The target is a bacterial HTH crp-type domain-containing protein.

Target sequence: MIGNLALLDVYARVARIIRDLAQKQGEPVDGGLLIKERPTQQEIAGLIGTSRETVSRALNDFTRRGLLEMQGKKILVRWGFLQKVEDAA

Starting nanobody, numbered sequentially along the chain: DVQLVESGGGLVQAGGSLRLSCAASGFTFSEANMYWGRQAPGKGREWVSGISSDGSNTAYASSVKGRFTISRDNAKNTLYLQMNNLKPEDTALYYCVKGKKLDKNSLYYYHYSSYWGQGTQVTVSS

A model of the two together, with the target as the first chain:
Amino acid sequence: MIGNLALLDVYARVARIIRDLAQKQGEPVDGGLLIKERPTQQEIAGLIGTSRETVSRALNDFTRRGLLEMQGKKILVRWGFLQKVEDAA
Amino acid sequence: DVQLVESGGGLVQAGGSLRLSCAASGFTFSEANMYWGRQAPGKGREWVSGISSDGSNTAYASSVKGRFTISRDNAKNTLYLQMNNLKPEDTALYYCVKGKKLDKNSLYYYHYSSYWGQGTQVTVSS
């Protein structure tokens, strides 16, 4: 759903930031790529031009759908997330 | 003891192709997700591609998608990376990577659960 929800353009931008971070620094682990220390939600919000609350809602939505797992600054980016977050181009 | 031995690197002209291999031992290969990573001169390690234990799911970094193909042969305990249309920016030491199993309930463990081979050098000249 991430790539197919036009109203969720902000959610798609959050997803692309997470995918890019996983690609550049993610540690390969069983189940996906582990980001050891994500940017703060405020930093992500600044990068894409939205509120911290909107970033929080997007990340929680991705987690509820089983696409991410989050604990503190760590994010496990699952295979399903990586496959669904295609480039807009 | 987990052992990952990469081979197949070399010097190739831009636009060329190489096929990397990784011989795996010391674990049940058919139960492990496997990855290729790389490290370019002066840069950190980065993920290139991953493949699920049964080969049914693959994923690629944006910079290599459409050019590289990951595959595995579980009967031979071997992981492969077919690299086509190589570019100078693909120059790097390429690593075979085994992801260790994380405790499902504990991302708080800081210990990385991955093994990296020694690497095989790929150099792409213009």
């Amino acid at each position: 759903m991430i790539g197919n929800l036009a109203l969720l353009d902000v959610y798609a931008r959050v997803a692309r930031i997470i995918r890019d971070l996983a690609q550049k620094q993610g540690e390969p682990v069983d189940g996906g790529l582990l980001i050891k220390e994500r940017p703060t939600q405020q930093e992500i919000a600044g990068l894409i031009g939205t509120s911290r609350e909107t970033v929080s809602r997007a990340l929680n939505d991705f987690t509820r759908r089983g696409l991410l797992e989050m604990q503190g600054k760590k994010i496990l980016v699952r295979w399903g997330f990586l496959q669904k977050v295609e480039d807009a181009a | 003891d987990v052992q990952l031995v990469e081979s197949g690197g070399g010097l190739v002209q831009a636009g060329g192709s190489l096929r990397l291999s990784c011989a795996a031992s010391g674990f049940t290969f058919s139960e492990a997700n496997m990855y290729w990573g790389r490290q370019a001169p002066g840069k950190g390690r980065e993920w290139v591609s991953g493949i699920s234990s049964d080969g049914s799911n693959t994923a690629y970094a944006s910079s290599v998608k459409g050019r590289f193909t990951i595959s595995r042969d579980n009967a031979k305990n071997t992981l492969y990376l077919q690299m086509n249309n190589l570019k100078p920016e693909d120059t790097a030491l390429y690593y075979c990577v085994k992801g260790k199993k994380l405790d499902k309930n504990s991302l708080y463990y800081y210990h990385y659960s991955s093994y990296w081979g020694q690497g095989t050098q790929v150099t792409v000249s213009s």

Every structure and outcome here comes from computer prediction, and none has been measured in an experiment.

## Step 1: Leu107Tyr

Leu107, in the binder's CDR3 loop, rests against the target's Glu69, Met70, Gln71, Lys74 and Leu76, and its backbone hydrogen-bonds to Gln71. Is binding predicted to improve with Leu107Tyr?

No, it is about the same, so leucine stays. Tyrosine trades those contacts for a hydrogen bond to Glu69, while the binder's Trp47 and Ala61 gain contacts with the target's Gln23. The gains and losses may roughly cancel.

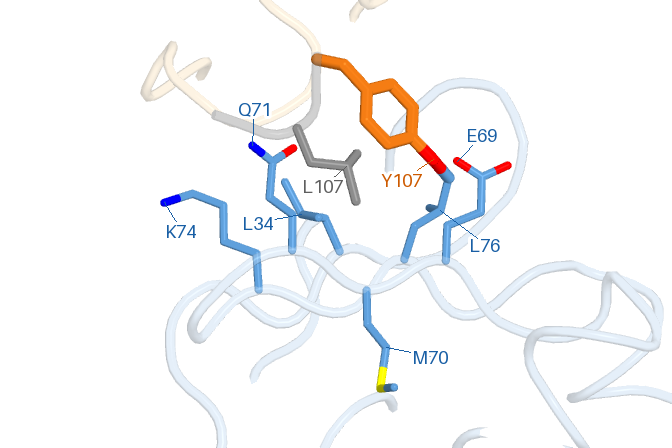
Leu107Tyr, with the old side chain in gray, the new one in orange and target residues, including Glu69, Gln71 and Leu76, in blue. Throughout, dashed lines are the polar contacts of just the one model drawn; the description keeps to bonds found in a majority of the models.

## Step 2: Ser114Arg

The binder's Ser114, in CDR3, hydrogen-bonds to the target's Glu27. Is the Ser114Arg variant predicted to bind more strongly?

No, it appears to bind more weakly, and no reliable bound arrangement emerges. Arginine could in principle pair with glutamate, but it may be too long for a spot that serine already reaches.

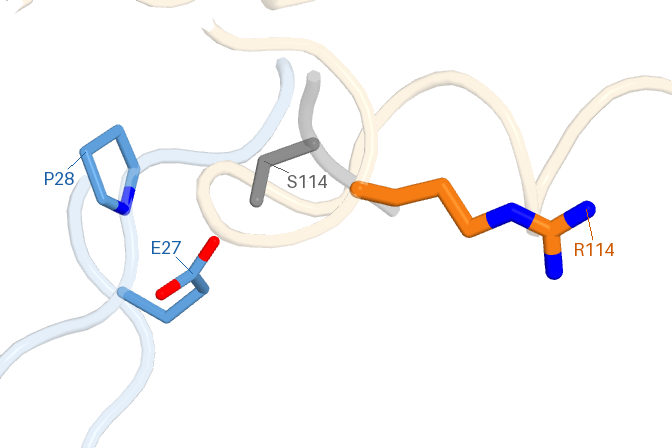
Ser114Arg, laid onto the earlier pose, with the target's Glu27 and Pro28.

## Step 3: Tyr35Ser

Tyr35, in the binder's CDR1, lies against the target's Pro28, Val29 and Trp79 and hydrogen-bonds to the backbone of Val29 and Gly32. Is the Tyr35Ser variant predicted to bind worse than the best design so far?

No, it is predicted to bind better, and the change is kept. Serine only grazes Pro28 and Trp79, but the binder's Trp47 now reaches Pro28. The binder's Leu107 gains a backbone hydrogen bond to the target's Lys74 while losing touch with Met70. Removing the ring may let the surrounding surfaces settle together more comfortably.

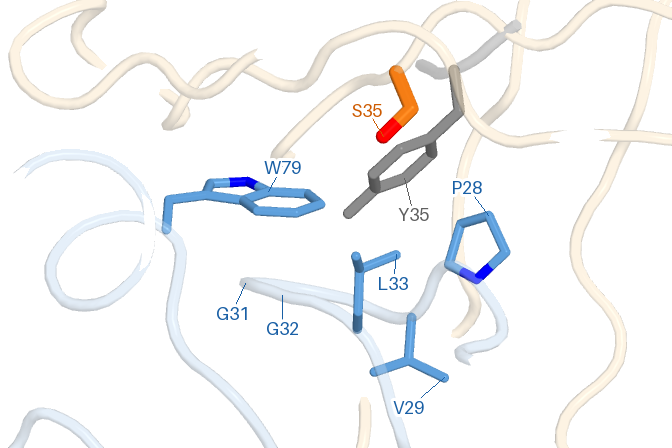
Tyr35Ser with the target's Pro28, Val29, Gly32 and Trp79.

## Step 4: Gly99Tyr

The binder's Gly99, in CDR3, brushes the target's Pro28, Val29 and Asp30. Would Gly99Tyr be expected to strengthen, weaken or preserve binding?

It weakens binding, by this estimate, and the complex cannot be modelled with confidence. Having no side chain, glycine probably allows a close approach to this target loop that a ring would obstruct.

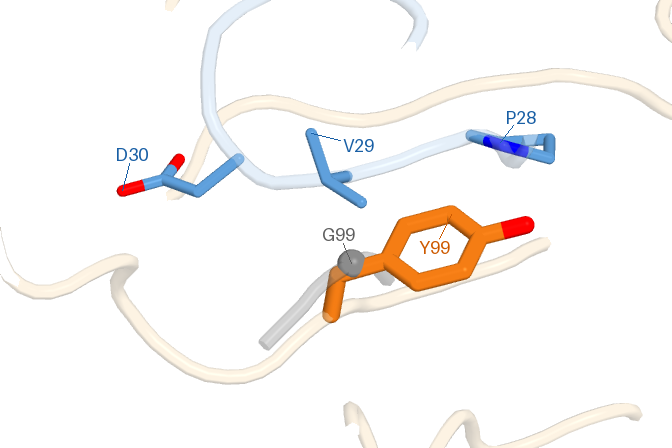
Gly99Tyr with the target's Pro28, Val29 and Asp30.

## Step 5: Ser35Val

The binder's Ser35 makes only light contact with the target's Pro28 and Trp79. Imagine the best design so far with Ser35Val alone: how would its predicted affinity compare?

It would be far lower, with no dependable placement on the target. Size alone cannot explain this, since the larger tyrosine allowed a complex. Valine branches next to the backbone and lacks the hydroxyl of serine and tyrosine, and either difference might matter.

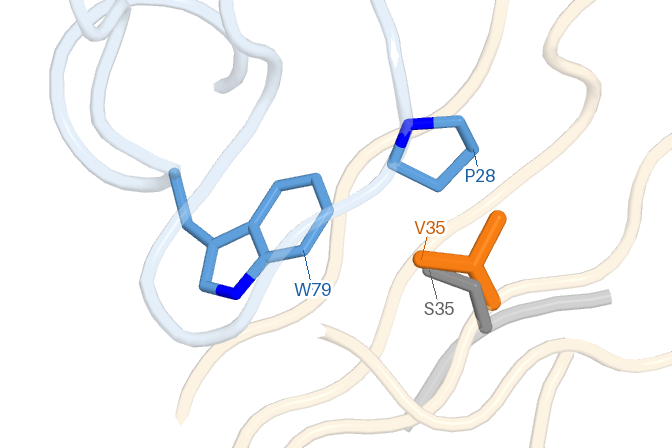
Ser35Val with the target's Pro28 and Trp79.

## Step 6: Tyr109Trp and Ser113Tyr

In the binder's CDR3, Tyr109 has no consistent target contact and Ser113 just reaches the target's Glu27. Are Tyr109Trp and Ser113Tyr together tolerated without loss of predicted affinity?

No, a great deal is lost, and the binding arrangement becomes uncertain. Both changes add bulk and might distort the loop, but this step cannot separate their effects.

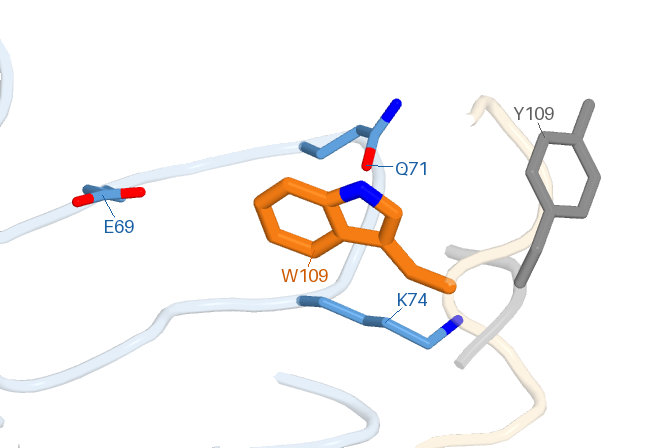
Tyr109Trp with the target's Glu69, Gln71 and Lys74.

## Step 7: Asn57Tyr

In the best design so far, Asn57 of CDR2 lightly touches the target's Gly80 and Gln83. Does the modelled binding improve with Asn57Tyr?

No, it stays about the same, and asparagine is retained. The ring settles against Gly80, which suggests there is room beside this target helix but little to gain by filling it.

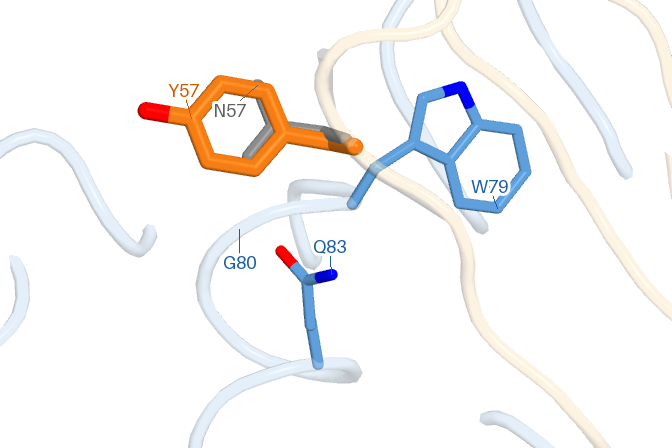
Asn57Tyr with the target's Trp79, Gly80 and Gln83.

## Step 8: Ser106Lys

The binder's Ser106, in CDR3, grazes the target's Gln71. Is the Ser106Lys variant predicted to bind more strongly?

No, it appears comparable, so serine stays. Lysine finds no lasting partner on the target and probably points into solvent, where its charge matters little.

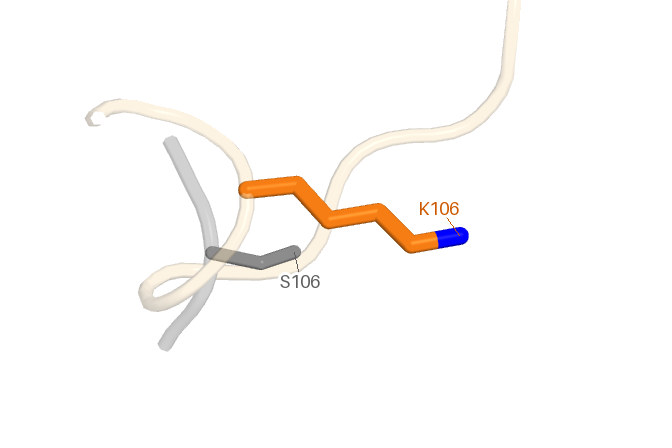
Ser106Lys, with no target residue close enough to be drawn.

## Step 9: Asn33His and Ala59Lys

The binder's Asn33, in CDR1, hydrogen-bonds to the target's Asp30, and Ala59, in CDR2, sits against the target's Leu82. Is a variant with Asn33His and Ala59Lys predicted to bind worse than the best design so far?

Yes, far worse, and no trustworthy complex is obtained. Histidine may disturb the hydrogen bond, or lysine may force a long, charged chain against a hydrophobic surface. Either or both could be responsible.

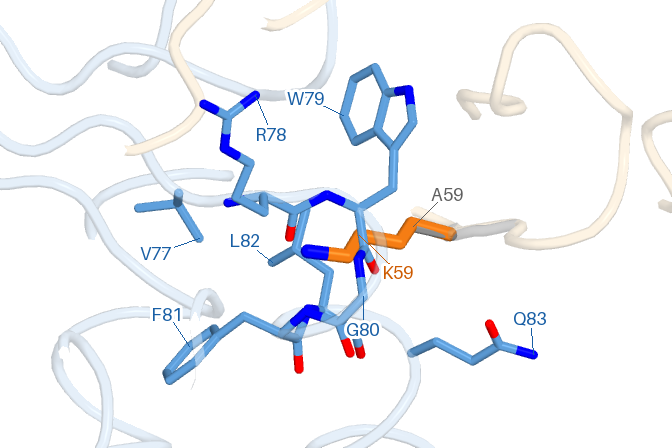
Ala59Lys, laid onto the earlier pose, with target residues including Trp79, Leu82 and Gln83.

## Step 10: Leu102Glu and Tyr108Phe

In the binder's CDR3, Leu102 leans on the target's Val29 and Tyr108 on its Gln71. Are Leu102Glu and Tyr108Phe together expected to strengthen, weaken or preserve binding?

They weaken it greatly, by this estimate, leaving the binder's position in doubt. Glutamate puts a charge beside nonpolar Val29, and phenylalanine gives up a hydroxyl that can form hydrogen bonds. Both are plausible costs, though neither is isolated here.

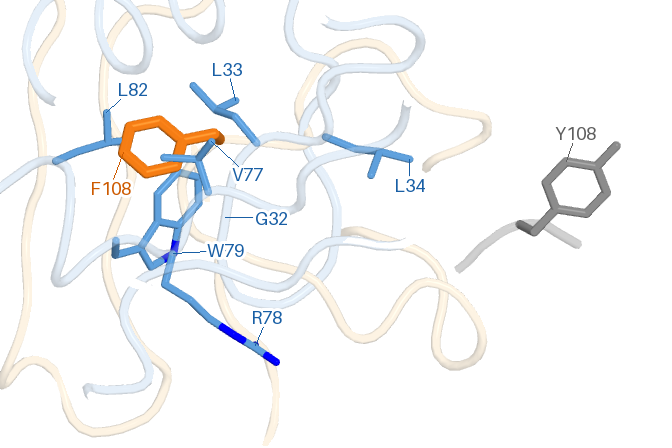
Tyr108Phe, laid onto the earlier pose, with target residues including Leu33, Leu34 and Trp79.

## Step 11: Gly50Val

Gly50, in the binder's CDR2, makes faint contact with the target's Trp79. If Gly50Val were the only difference from the best design so far, how would predicted affinity compare?

It would be lower, and the model finds no convincing way to seat the binder. Valine might seem a natural partner for tryptophan, but it may take up space that the ring needs.

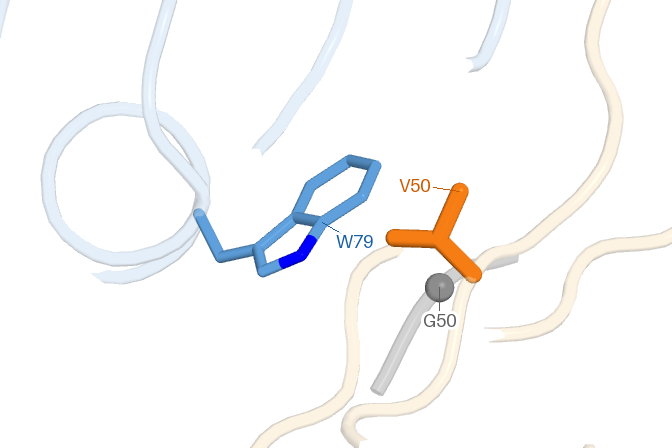
Gly50Val with the target's Trp79.

## Step 12: Lys104Gly and Ser113Asp

In the binder's CDR3, Lys104 skims the target's Glu69 and Gln71, and Ser113 skims its Glu27. Can the binder take Lys104Gly and Ser113Asp without losing predicted affinity?

Yes, predicted affinity even improves, and both changes are carried forward. Gly104 has no stable target contact and Asp113 sits near the like-charged Glu27, so their own contacts do not explain the gain.

The binder's Lys100, however, gains a salt bridge to Glu27, a backbone-to-backbone hydrogen bond with the target's Pro28 and contact with its Val29. These may outweigh contacts lost by the binder's Trp47, Lys101 and Leu107. Neither change can be credited alone.

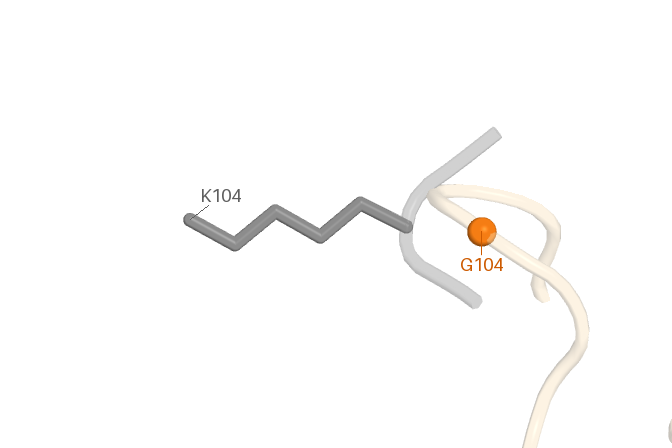
Lys104Gly, with the old binder laid onto the new pose and no target residue near enough to be drawn.

## Step 13: Lys100Val

The binder's Lys100, in CDR3, now forms a salt bridge with the target's Glu27, rests on Val29 and makes backbone-to-backbone hydrogen bonds with Pro28 and Asp30. Is binding predicted to be better with Lys100Val?

No, it is far worse. Of these contacts, valine keeps only the bond to Asp30, and the binder's Lys101 also loses a salt bridge to that residue. New contacts from the binder's Tyr108 and Tyr110 evidently do not compensate. This acidic target loop seems to favor lysine's reach and positive charge.

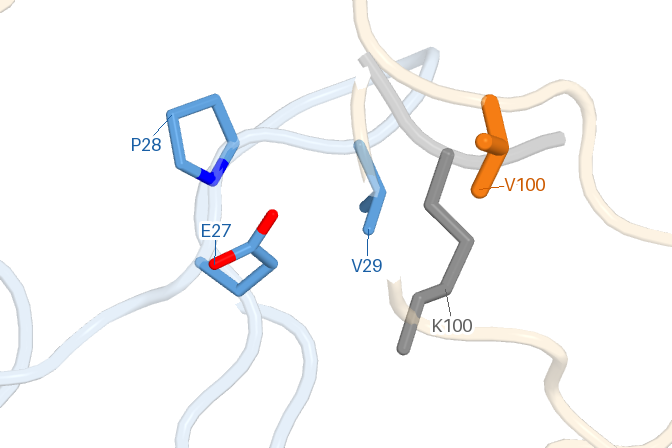
Lys100Val with the target's Glu27, Pro28 and Val29.

## Step 14: Tyr110Ser

Tyr110, in the binder's CDR3, has no regular contact with the target. Is the Tyr110Ser variant predicted to bind more strongly?

No, it appears to bind more weakly. Serine just brushes the target's Lys74, while the binder's Lys100 loses its salt bridge to the target's Glu27, and its Thr58 and Ala59 lose contacts with the target's Gln83 and Trp79. The ring may help by holding CDR3 in shape.

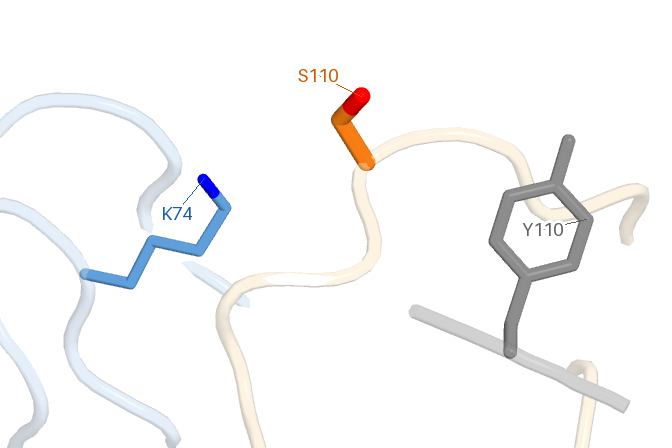
Tyr110Ser, with the old binder laid onto the new pose, beside the target's Lys74.

## Step 15: Tyr109Trp

The binder's Tyr109 still makes no sustained target contact. Is a variant with Tyr109Trp alone predicted to bind worse than the best design so far?

Yes, far worse. Tryptophan finds no steady contact either, yet the binder's Lys100 loses its salt bridge to the target's Glu27, its backbone bond with Pro28 and its contact with Val29. The larger ring probably shifts CDR3. It may also have contributed in step 6, although that was a different background.

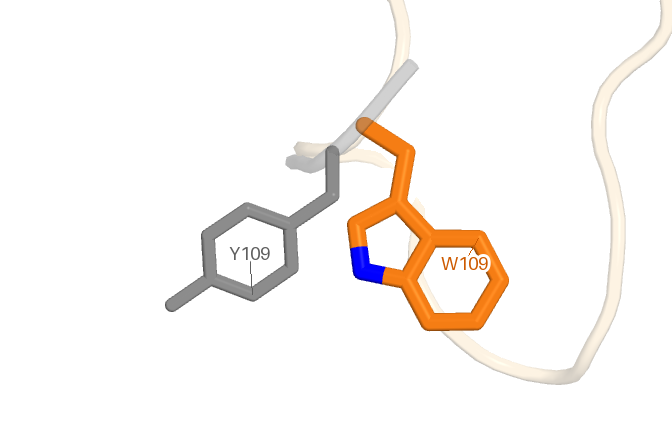
Tyr109Trp, with no target residue within drawing range.

## Step 16: Asn33Asp

The binder's Asn33 lies against the target's Asp30 and hydrogen-bonds to it. What is the best estimate for Asn33Asp: does it strengthen, weaken or preserve binding?

It strengthens binding greatly, by this estimate, and joins the best design so far. Aspartate switches partners, hydrogen-bonding to the target's Gly31 backbone and to Trp79, against which it also packs. The binder's Ser35 now rests on the target's Pro28. A carboxylate is a strong hydrogen-bond acceptor, which likely suits the NH groups of the backbone and the tryptophan ring despite the acidic Asp30 nearby.

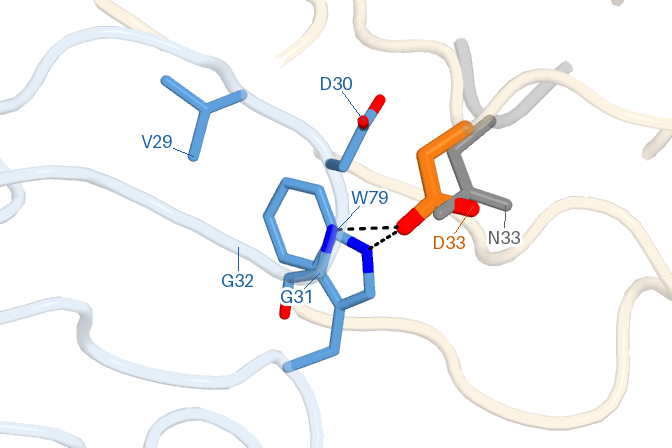
Asn33Asp with the target's Asp30, Gly31 and Trp79.

## Step 17: Asp33Thr

The binder's Asp33 now links the target's Gly31 backbone and Trp79 through hydrogen bonds. Picture the same design with only Asp33Thr changed: how would its computed affinity compare?

It would be far lower, so aspartate stays. Threonine still touches Trp79 but hydrogen-bonds to the target's Asp30 instead, as asparagine did. The binder's framework and CDR2 gain polar contacts, while its Asn105 and Tyr108 lose bonds to the target's Gln71. Together, these variants suggest that bridging Gly31 and Trp79 is worth more than bonding to Asp30.

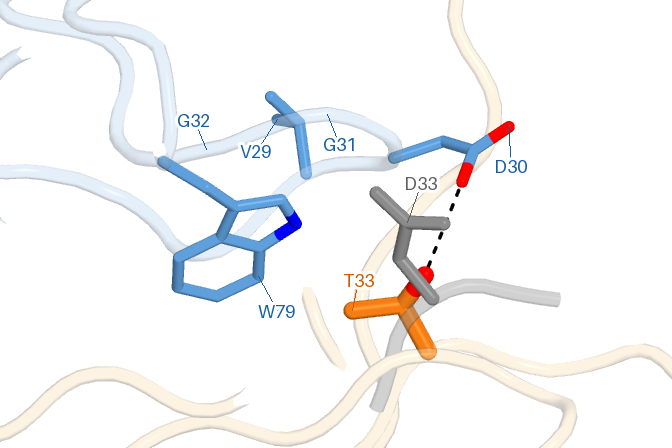
Asp33Thr with the target's Asp30, Gly31 and Trp79.

## Step 18: Ser52Ile and Ser106Ala

The binder's Ser52, in CDR2, grazes the target's Trp79, and Ser106, in CDR3, grazes its Gln71. Are Ser52Ile and Ser106Ala tolerated together without loss of predicted affinity?

No, affinity is predicted to fall. Isoleucine makes no firmer contact with Trp79, and alanine makes no steady contact at all. The binder's Ala59 loses Trp79, and its Lys100 loses bonds to the target's Glu27 and Pro28. The earlier tolerance of lysine at 106 hints that isoleucine is the cause, but does not establish it.

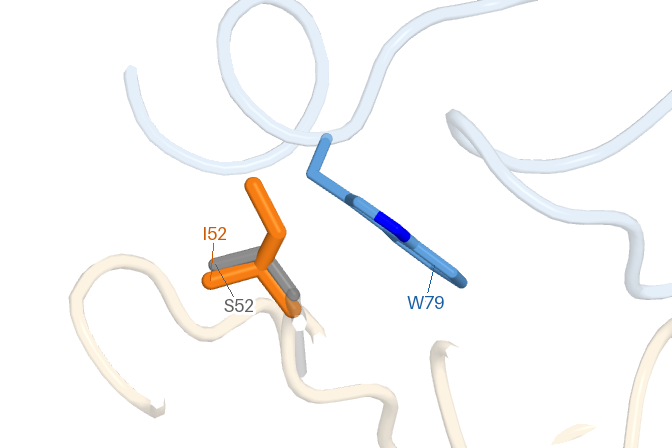
Ser52Ile with the target's Trp79.

## Step 19: Leu107Arg

The binder's Leu107 nestles among the target's Leu34, Glu69, Met70, Gln71, Lys74 and Leu76, with a backbone hydrogen bond to Gln71. Does the binder have better predicted binding with Leu107Arg?

No, it is worse. Arginine forms a salt bridge with Glu69, but gives up the other contacts and approaches the target's like-charged Arg78. Since uncharged tyrosine was tolerated in the starting design, positive charge on this partly hydrophobic patch may be the difficulty.

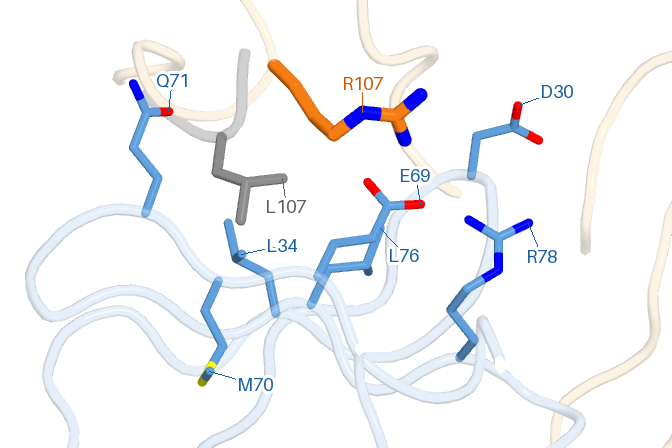
Leu107Arg with target residues including Leu34, Glu69, Leu76 and Arg78.

## What this target wants

The best design overall carries Asn33Asp, Tyr35Ser, Lys104Gly and Ser113Asp, and is predicted to bind far better than the starting nanobody.

Final sequence: DVQLVESGGGLVQAGGSLRLSCAASGFTFSEADMSWGRQAPGKGREWVSGISSDGSNTAYASSVKGRFTISRDNAKNTLYLQMNNLKPEDTALYYCVKGKKLDGNSLYYYHYDSYWGQGTQVTVSS

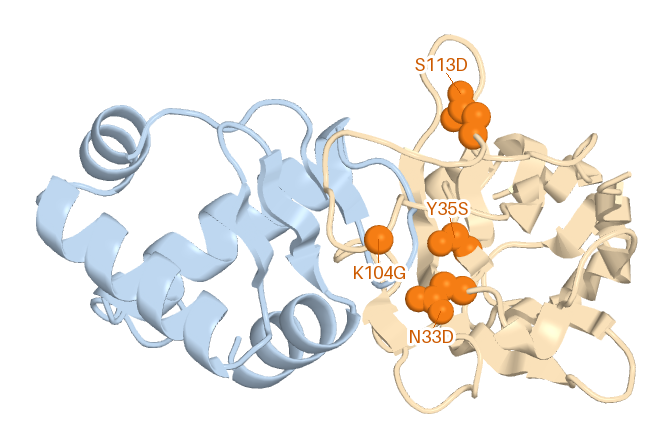
The final complex, with the target in pale blue, the binder in pale orange and side chains that differ from the start as orange spheres.

Along the target's loop from Glu27 to Gly31, the predictions favor aspartate at binder position 33, bridging Gly31 and Trp79, and lysine at 100, pairing with Glu27 while its backbone bonds to the loop. Serine at 35 and Val97 meet the target's Pro28, and Leu102 covers its Val29.

Around the target's Trp79 and Leu82, the favored design pairs the binder's Trp47 with small neighbors: Gly50, Ser52 and Ala59. On the target's strands around Gln71, the predictions favor an uncharged side chain such as leucine at 107, supported by hydrogen bonds from the binder's Asn105 and Tyr108. They also favor keeping tyrosine at 109 and 110, probably to shape CDR3, and keeping Gly104 and Asp113 as a pair.

The predictions argue against added bulk at binder positions 50, 99, 109 and 114, valine at 35 or 100, threonine at 33 and arginine at 107.